The target is a TusA family sulfurtransferase from Piscirickettsiaceae: MPSIKEHNPKEIIDATGLKCPMPVIKLQQAVRKLAEGEIVSIIFTDPGAEKDIKMWSKINRHHVIESLEEQTQALTSYQIFIKVKSTS

The starting binder is a nanobody: QVQLVESGGGLVQAGGSLRLSCAASGFTEYIFYMHWYRQAPGKEREWVAAIIWSVNSTHYADSVKGRFTISRDNAKNTVYLQMNSLKPEDTAVYYCNVKAYSSGGKRYDYWGQGTQVTVSA

Predicted structure:
Amino acid sequence: MPSIKEHNPKEIIDATGLKCPMPVIKLQQAVRKLAEGEIVSIIFTDPGAEKDIKMWSKINRHHVIESLEEQTQALTSYQIFIKVKSTS
Amino acid sequence: QVQLVESGGGLVQAGGSLRLSCAASGFTEYIFYMHWYRQAPGKEREWVAAIIWSVNSTHYADSVKGRFTISRDNAKNTVYLQMNSLKPEDTAVYYCNVKAYSSGGKRYDYWGQGTQVTVSA
Repeated sequence: MPSIKEHNPKEIIDATGLKCPMPVIKLQQAVRKLAEGEIVSIIFTDPGAEKDIKMWSKINRHHVIESLEEQTQALTSYQIFIKVKSTS
Repeated sequence: QVQLVESGGGLVQAGGSLRLSCAASGFTEYIFYMHWYRQAPGKEREWVAAIIWSVNSTHYADSVKGRFTISRDNAKNTVYLQMNSLKPEDTAVYYCNVKAYSSGGKRYDYWGQGTQVTVSA
């Protein structure tokens, strides 16, 4: 398995501080510019967005390849890496 | 070998400034966050500040907001903690902490040995 470092995403979306639905909207906008097999990553802090992003990816046949979560005393942060699949 | 090496601690008068460094080397895992923690004698280790590696997003404990600034030098794999307006209650051993991730999201914790900061009245 390739290491997380080797994913080398085309874009890393900073959605920290944004509330639903804004993180998934930014992801949608970024993915429109990407080809099949390209990787995008999104970083966010709203726990409600994790479910939205994963569901959106599944519906659109994108592949969540890594999902990271880290908690500080101030907040929890998330990073998801998604491999784009062609639309059918 | 994985190493975290803190430096920059010392003795300073209240109102003064110090800049701590944490040099990271030997990591093959993905670093999501780098953190600073501190521990005063007889107290539990407390979180101070953190920086998200890839997007330079920073977060601070309420007790240090406005006085401390965390930053990163990507070229040197080094994280800094600029501490201004120091108070005697900031006296502690300061630790660098990295949570590194392998494939599948398994997390590993790494800690430095710490650097002493002493703030005199």

The site lies mainly on the target's strands, including Asp14, Ile43, Glu66 to Glu70 and Ser77 to Phe81, with helical Ile4 and Lys5 and a loop around Gln73. Residues are numbered sequentially along each chain, not by an antibody scheme. All structures here are models, and every statement about binding is a prediction drawn from them, not a measurement.

## Round 1

With Y30V+H59Y+K99R, predicted affinity falls far below the starting design's. No reliable pose emerges, so only the old contacts offer clues. The binder's Tyr30, in CDR1, lies against target Ile4, Lys5, Leu68 and Phe81 and hydrogen-bonds to Gln79, which valine probably cannot match. The other mutations enlarge residues touching target Leu75 and Glu70 and may also contribute.

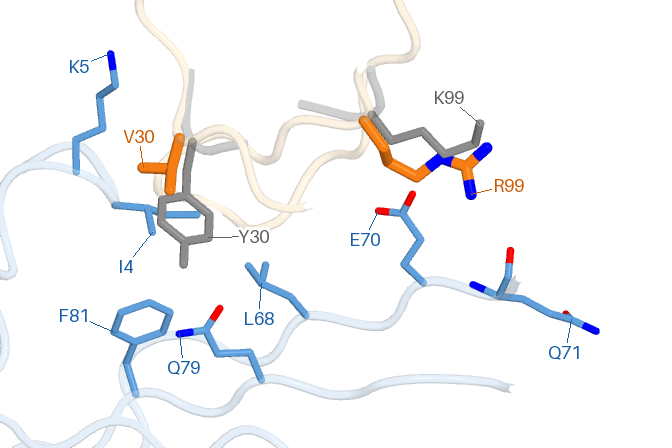
Y30V and K99R laid onto the starting pose near target Ile4, Leu68, Glu70 and Gln79, with old side chains gray, new ones orange and target residues blue. Here and below, any dashes link polar atoms that lie close in one sampled model; some don't hold up in repeat predictions, and the text doesn't count them.

## Round 2

Y30I+F32S+V55L ranks far worse, and its placement is uncertain. The binder loses both Tyr30 and Phe32, whose ring rests on target Ile43, Leu68, Glu70 and Ser77 to Gln79. Removing both rings plausibly takes away much of the buried surface.

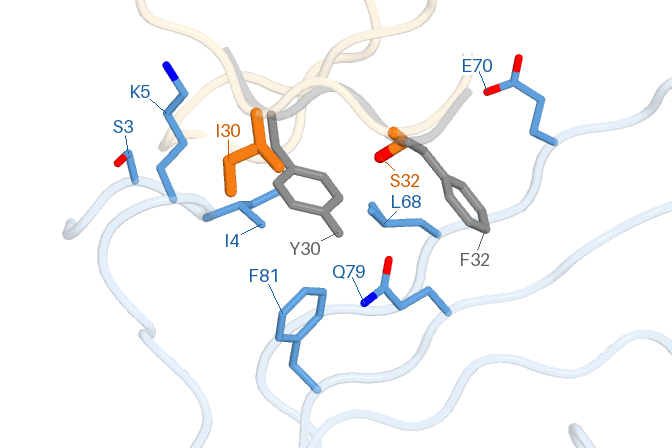
F32S and Y30I laid onto the starting pose near target Ile4, Leu68, Glu70 and Phe81.

## Round 3

V55I+S57T+S102K sends computed binding sharply up, and this design becomes the current lead. In CDR2, Ile55 keeps valine's contacts with target Asp14 and Ile43 while offering more nonpolar surface. Binder position 57, which only grazed target Thr16, now hydrogen-bonds to Asp14. In CDR3, Lys102 remains marginal, while Tyr101 gains packing against target Glu70. No single mutation can be credited.

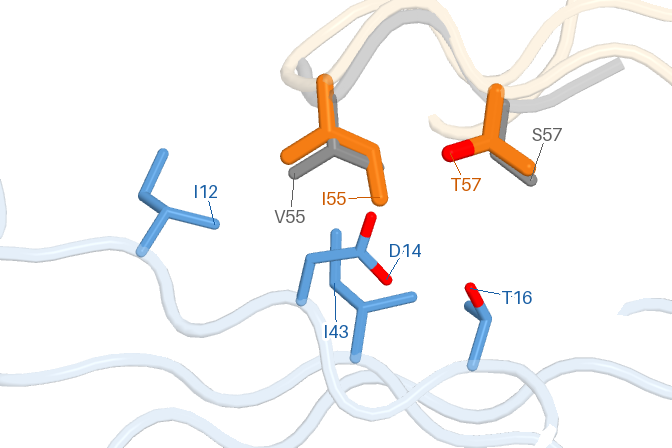
V55I and S57T beside target Ile12, Asp14, Thr16 and Ile43.

## Round 4

Predicted affinity rises with N56G+G104A, which is carried forward as the current lead. The binder's Ala104 keeps the backbone hydrogen bond to target Glu66 and adds packing there, while position 56 has no lasting contact before or after. Binder Lys102 gains a backbone-to-backbone bond with target Ile4, and Phe32 reaches target Glu69. These gains seem to outweigh losing Thr57's bond to target Asp14 and Tyr30's contact with target Lys5.

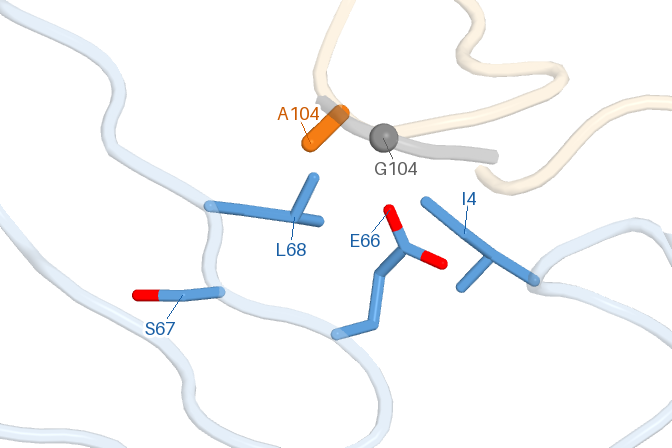
G104A beside target Ile4, Glu66, Ser67 and Leu68.

## Round 5

F32T+A104G ranks far worse than the current lead. The binder's Thr32 offers only a hydrogen bond to target Gln79 in place of the ring's broad packing, and Gly104 gives up packing on target Glu66. The pose shifts, and new hydrogen bonds elsewhere apparently do not compensate.

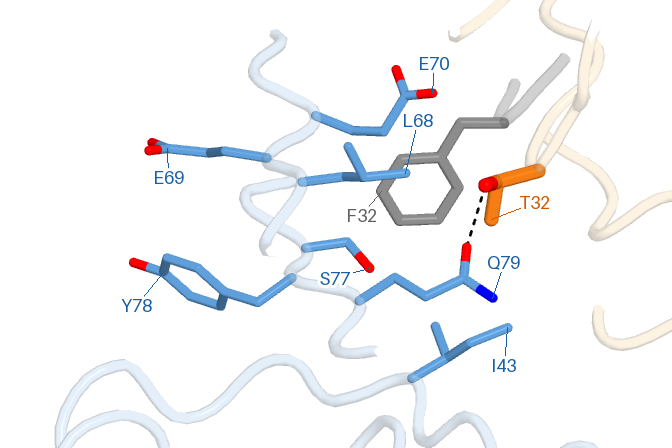
F32T among target Ile43, Glu69, Glu70 and Gln79.

## Round 6

Computed binding drops steeply with F32G+K99R+Y101F. The binder's Gly32 hardly reaches the target, and Phe101, lacking a hydroxyl, keeps target Leu68 but loses its packing and hydrogen bond with Glu70. Binder Arg99 gains a salt bridge to target Glu70 and a bond to the Gln71 backbone. An attractive charge pair can thus appear in a design that is poorer overall.

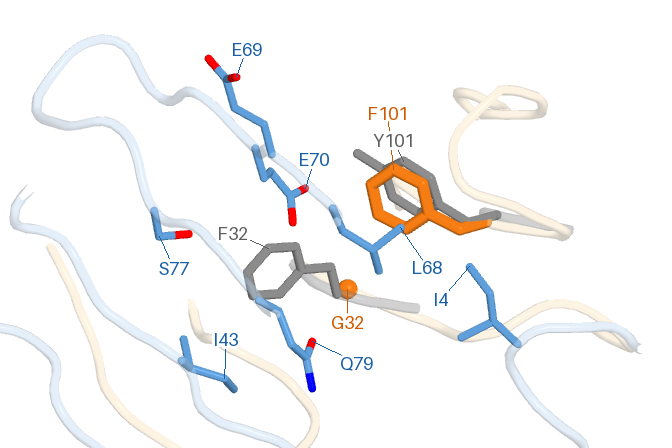
F32G and Y101F near target Ile43, Leu68, Glu70 and Gln79.

## Round 7

For F27V+F32D+S103K, predicted affinity falls a long way, with no dependable pose. Aspartate at binder position 32 would put a negative charge where the ring meets target Glu69 and Glu70, a likely source of repulsion. The effects of changing binder Phe27, backbone-bonded to target Lys5, and peripheral Ser103 cannot be separated out.

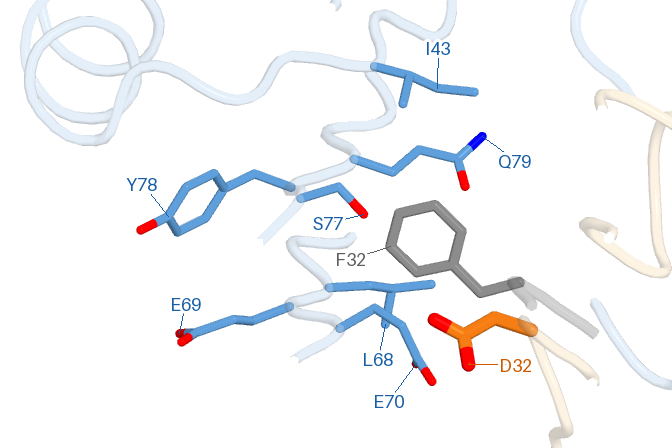
F32D with target Ile43, Glu69, Glu70 and Gln79.

## Round 8

T28N+Y30L+Y33F ranks worse. The binder's Leu30 keeps target Leu68 and Phe81, but trades Ile4 and Gln79 for His7 and Glu66. Binder Phe33 packs on target Glu70, Thr72 and Ser77 as tyrosine did, without the hydrogen bond to Ser77. Position 28 still only brushes target Lys5. The result suggests that the tyrosines supply useful polar contacts as well as bulk.

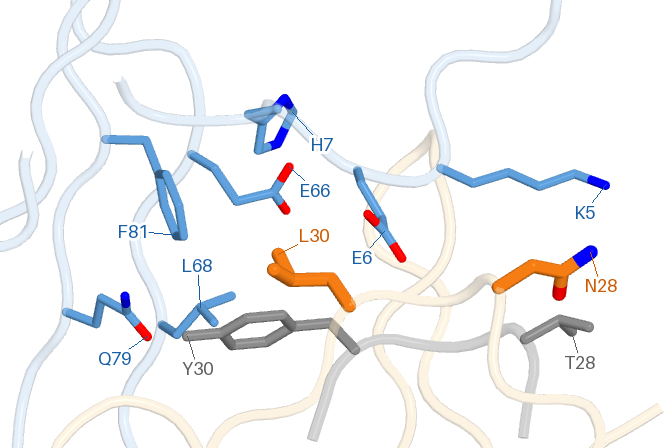
Y30L and T28N near target Lys5, His7, Leu68 and Phe81.

## Round 9

Y30F+I55P+A104G takes computed binding far down, and the model cannot settle on a pose. The binder's Phe30 retains a ring but has no hydroxyl to offer target Gln79. Proline could also distort CDR2 beside target Asp14 and Ile43, so this is no clean test of the hydroxyl.

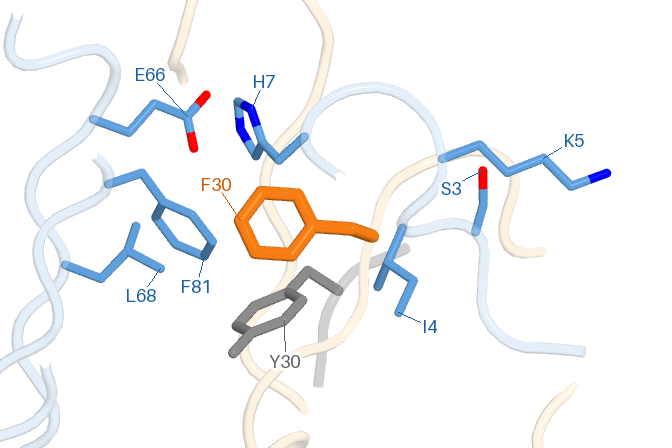
Y30F with target Ile4, Lys5, Leu68 and Phe81.

## Round 10

Predicted affinity falls heavily under Y30I+Y33H+A104H. The binder's Ile30 leaves tyrosine's patch and packs only on target Glu6. Binder His33 hydrogen-bonds to target Glu70 but loses Thr72 and Ser77, while His104 scarcely touches target Glu66. The backbone bonds to target Ile4 and Lys5 also disappear, suggesting that this edge of the interface loosens.

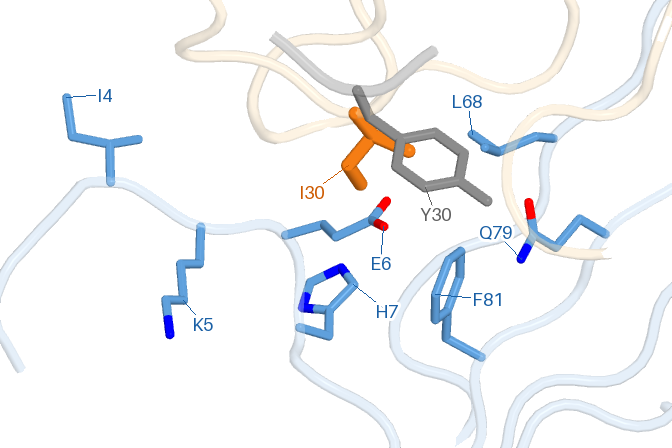
Y30I near target Ile4, Glu6, Leu68 and Phe81.

## Round 11

F32T+Y33N+K102Q ranks far worse and yields no trustworthy pose. The binder's neighboring rings at 32 and 33 both cover target Glu70 and Ser77, and small polar replacements probably leave that surface bare. Glutamine at 102 could in principle keep the backbone bond to target Ile4.

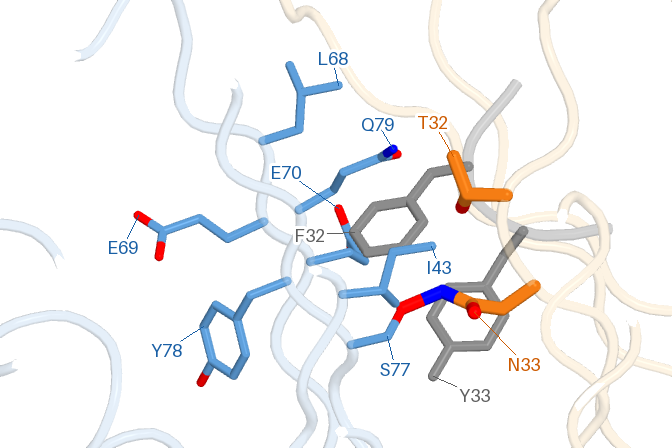
F32T and Y33N with target Ile43, Glu70, Ser77 and Gln79.

## Round 12

With A50L+S103G, computed binding goes down greatly, leaving the pose in doubt. Binder Ala50 only skims target Thr72, and Ser103 is just as marginal near target Ile4, Glu66 and Leu68, so the contacts do not explain the result. Crowding by leucine or a more flexible CDR3 are possibilities.

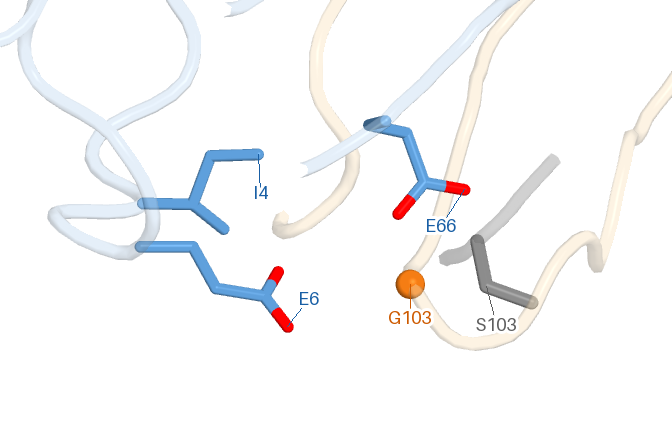
S103G near target Ile4, Glu6 and Glu66.

## Round 13

Predicted affinity falls with F32N+A104G. Like threonine in round 5, the binder's Asn32 swaps the ring's packing for a hydrogen bond to target Gln79, and the pose shifts. Both rounds share A104G, so the milder decline here suggests that asparagine is better tolerated than threonine, though the contacts do not clearly show why.

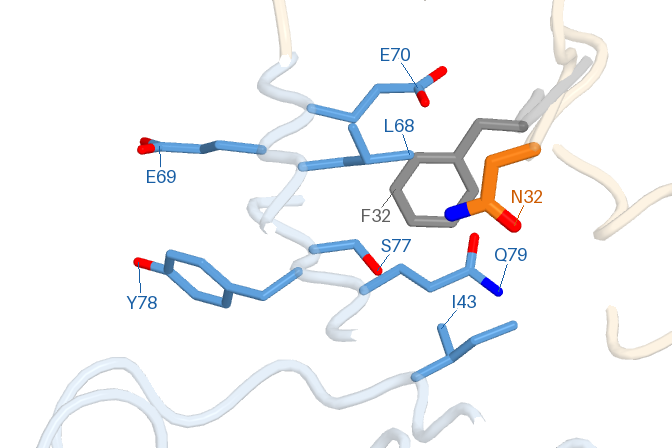
F32N among target Ile43, Glu69, Glu70 and Gln79.

## Round 14

A50K+I55L ranks far worse, with no convincing placement. Lysine puts a long, charged side chain at binder position 50, near target Thr72, and leucine changes the branching of the residue against target Asp14 and Ile43. As in round 12, position 50 may lack room, but neither round isolates it.

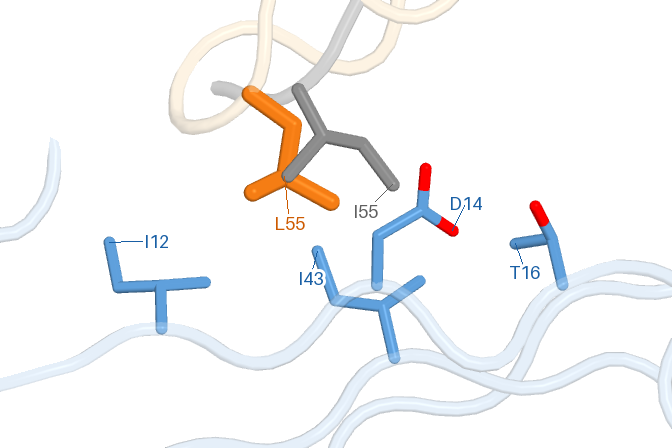
I55L with target Ile12, Asp14, Thr16 and Ile43.

## Round 15

Computed binding is much lower for Y30L+I52V+S103N, whose pose is unresolved. The binder again loses Tyr30, while shortening Ile52 may weaken packing on target Ile43. Leu30 still allowed a pose in round 8, so the accompanying mutations probably matter too.

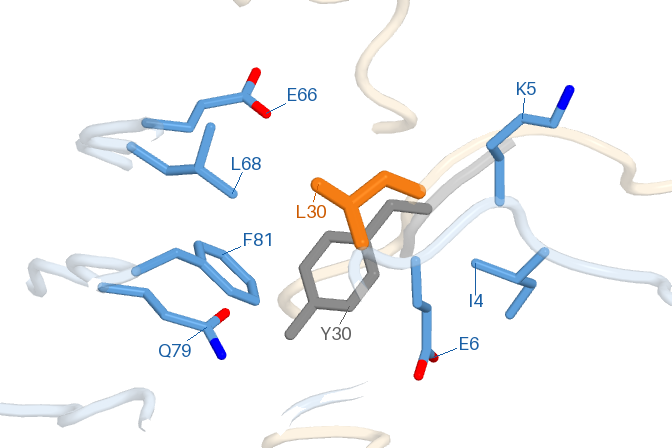
Y30L with target Ile4, Leu68, Gln79 and Phe81.

## Round 16

T28V+K102S brings a large fall in predicted affinity and no credible pose. Binder Thr28 only grazes target Lys5, and Lys102 bonds to target Ile4 through its backbone, so the contacts explain little. Lysine's charge might suit the nearby target Glu66, or either mutation might alter loop shape.

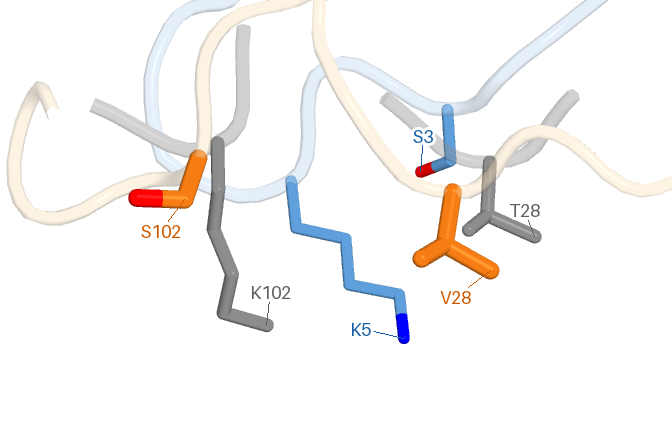
T28V and K102S near target Ser3 and Lys5.

## What the predictions favor

The best design comes from round 4 and carries V55I+N56G+S57T+S102K+G104A. It ranks far better than the start, with a confidently modeled interface.

Its sequence is: QVQLVESGGGLVQAGGSLRLSCAASGFTEYIFYMHWYRQAPGKEREWVAAIIWSIGTTHYADSVKGRFTISRDNAKNTVYLQMNSLKPEDTAVYYCNVKAYKSAGKRYDYWGQGTQVTVSA

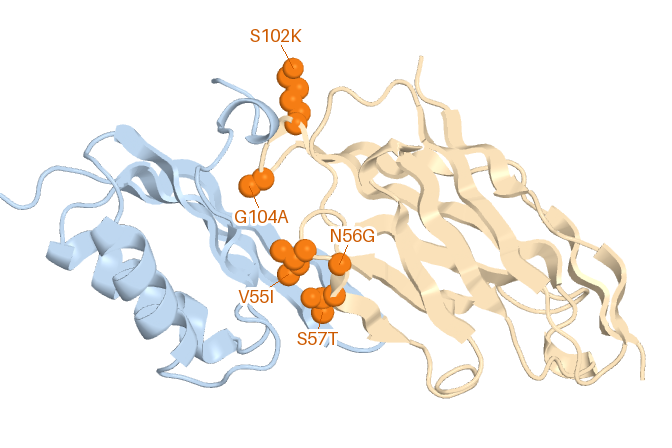
The whole final complex, with the target pale blue, the binder pale orange and side chains that differ from the start as orange spheres.

The predictions favor aromatic residues across the target's strands: binder Phe32 over Ile43, Glu70 and Ser77 to Gln79, and tyrosines at 30, 33 and 101 that both pack and hydrogen-bond to target Gln79, Ser77 and Glu70, respectively. Binder His35 and Lys99 also meet target Glu70, while framework Trp47 covers target Thr72 to Ala74.

At the edges, the favored combination has binder isoleucines at 52 and 55 against target Ile43, a small alanine at 104 against target Glu66, and Phe27 and Lys102 making backbone bonds to target Lys5 and Ile4.

The models argue against small, polar or acidic residues at binder position 32, replacing the contacting tyrosines, and probably bulk at 50. Because every round combines mutations, these preferences are inferences, but in this run an added hydrogen bond or salt bridge never makes up for losing the Phe32 ring.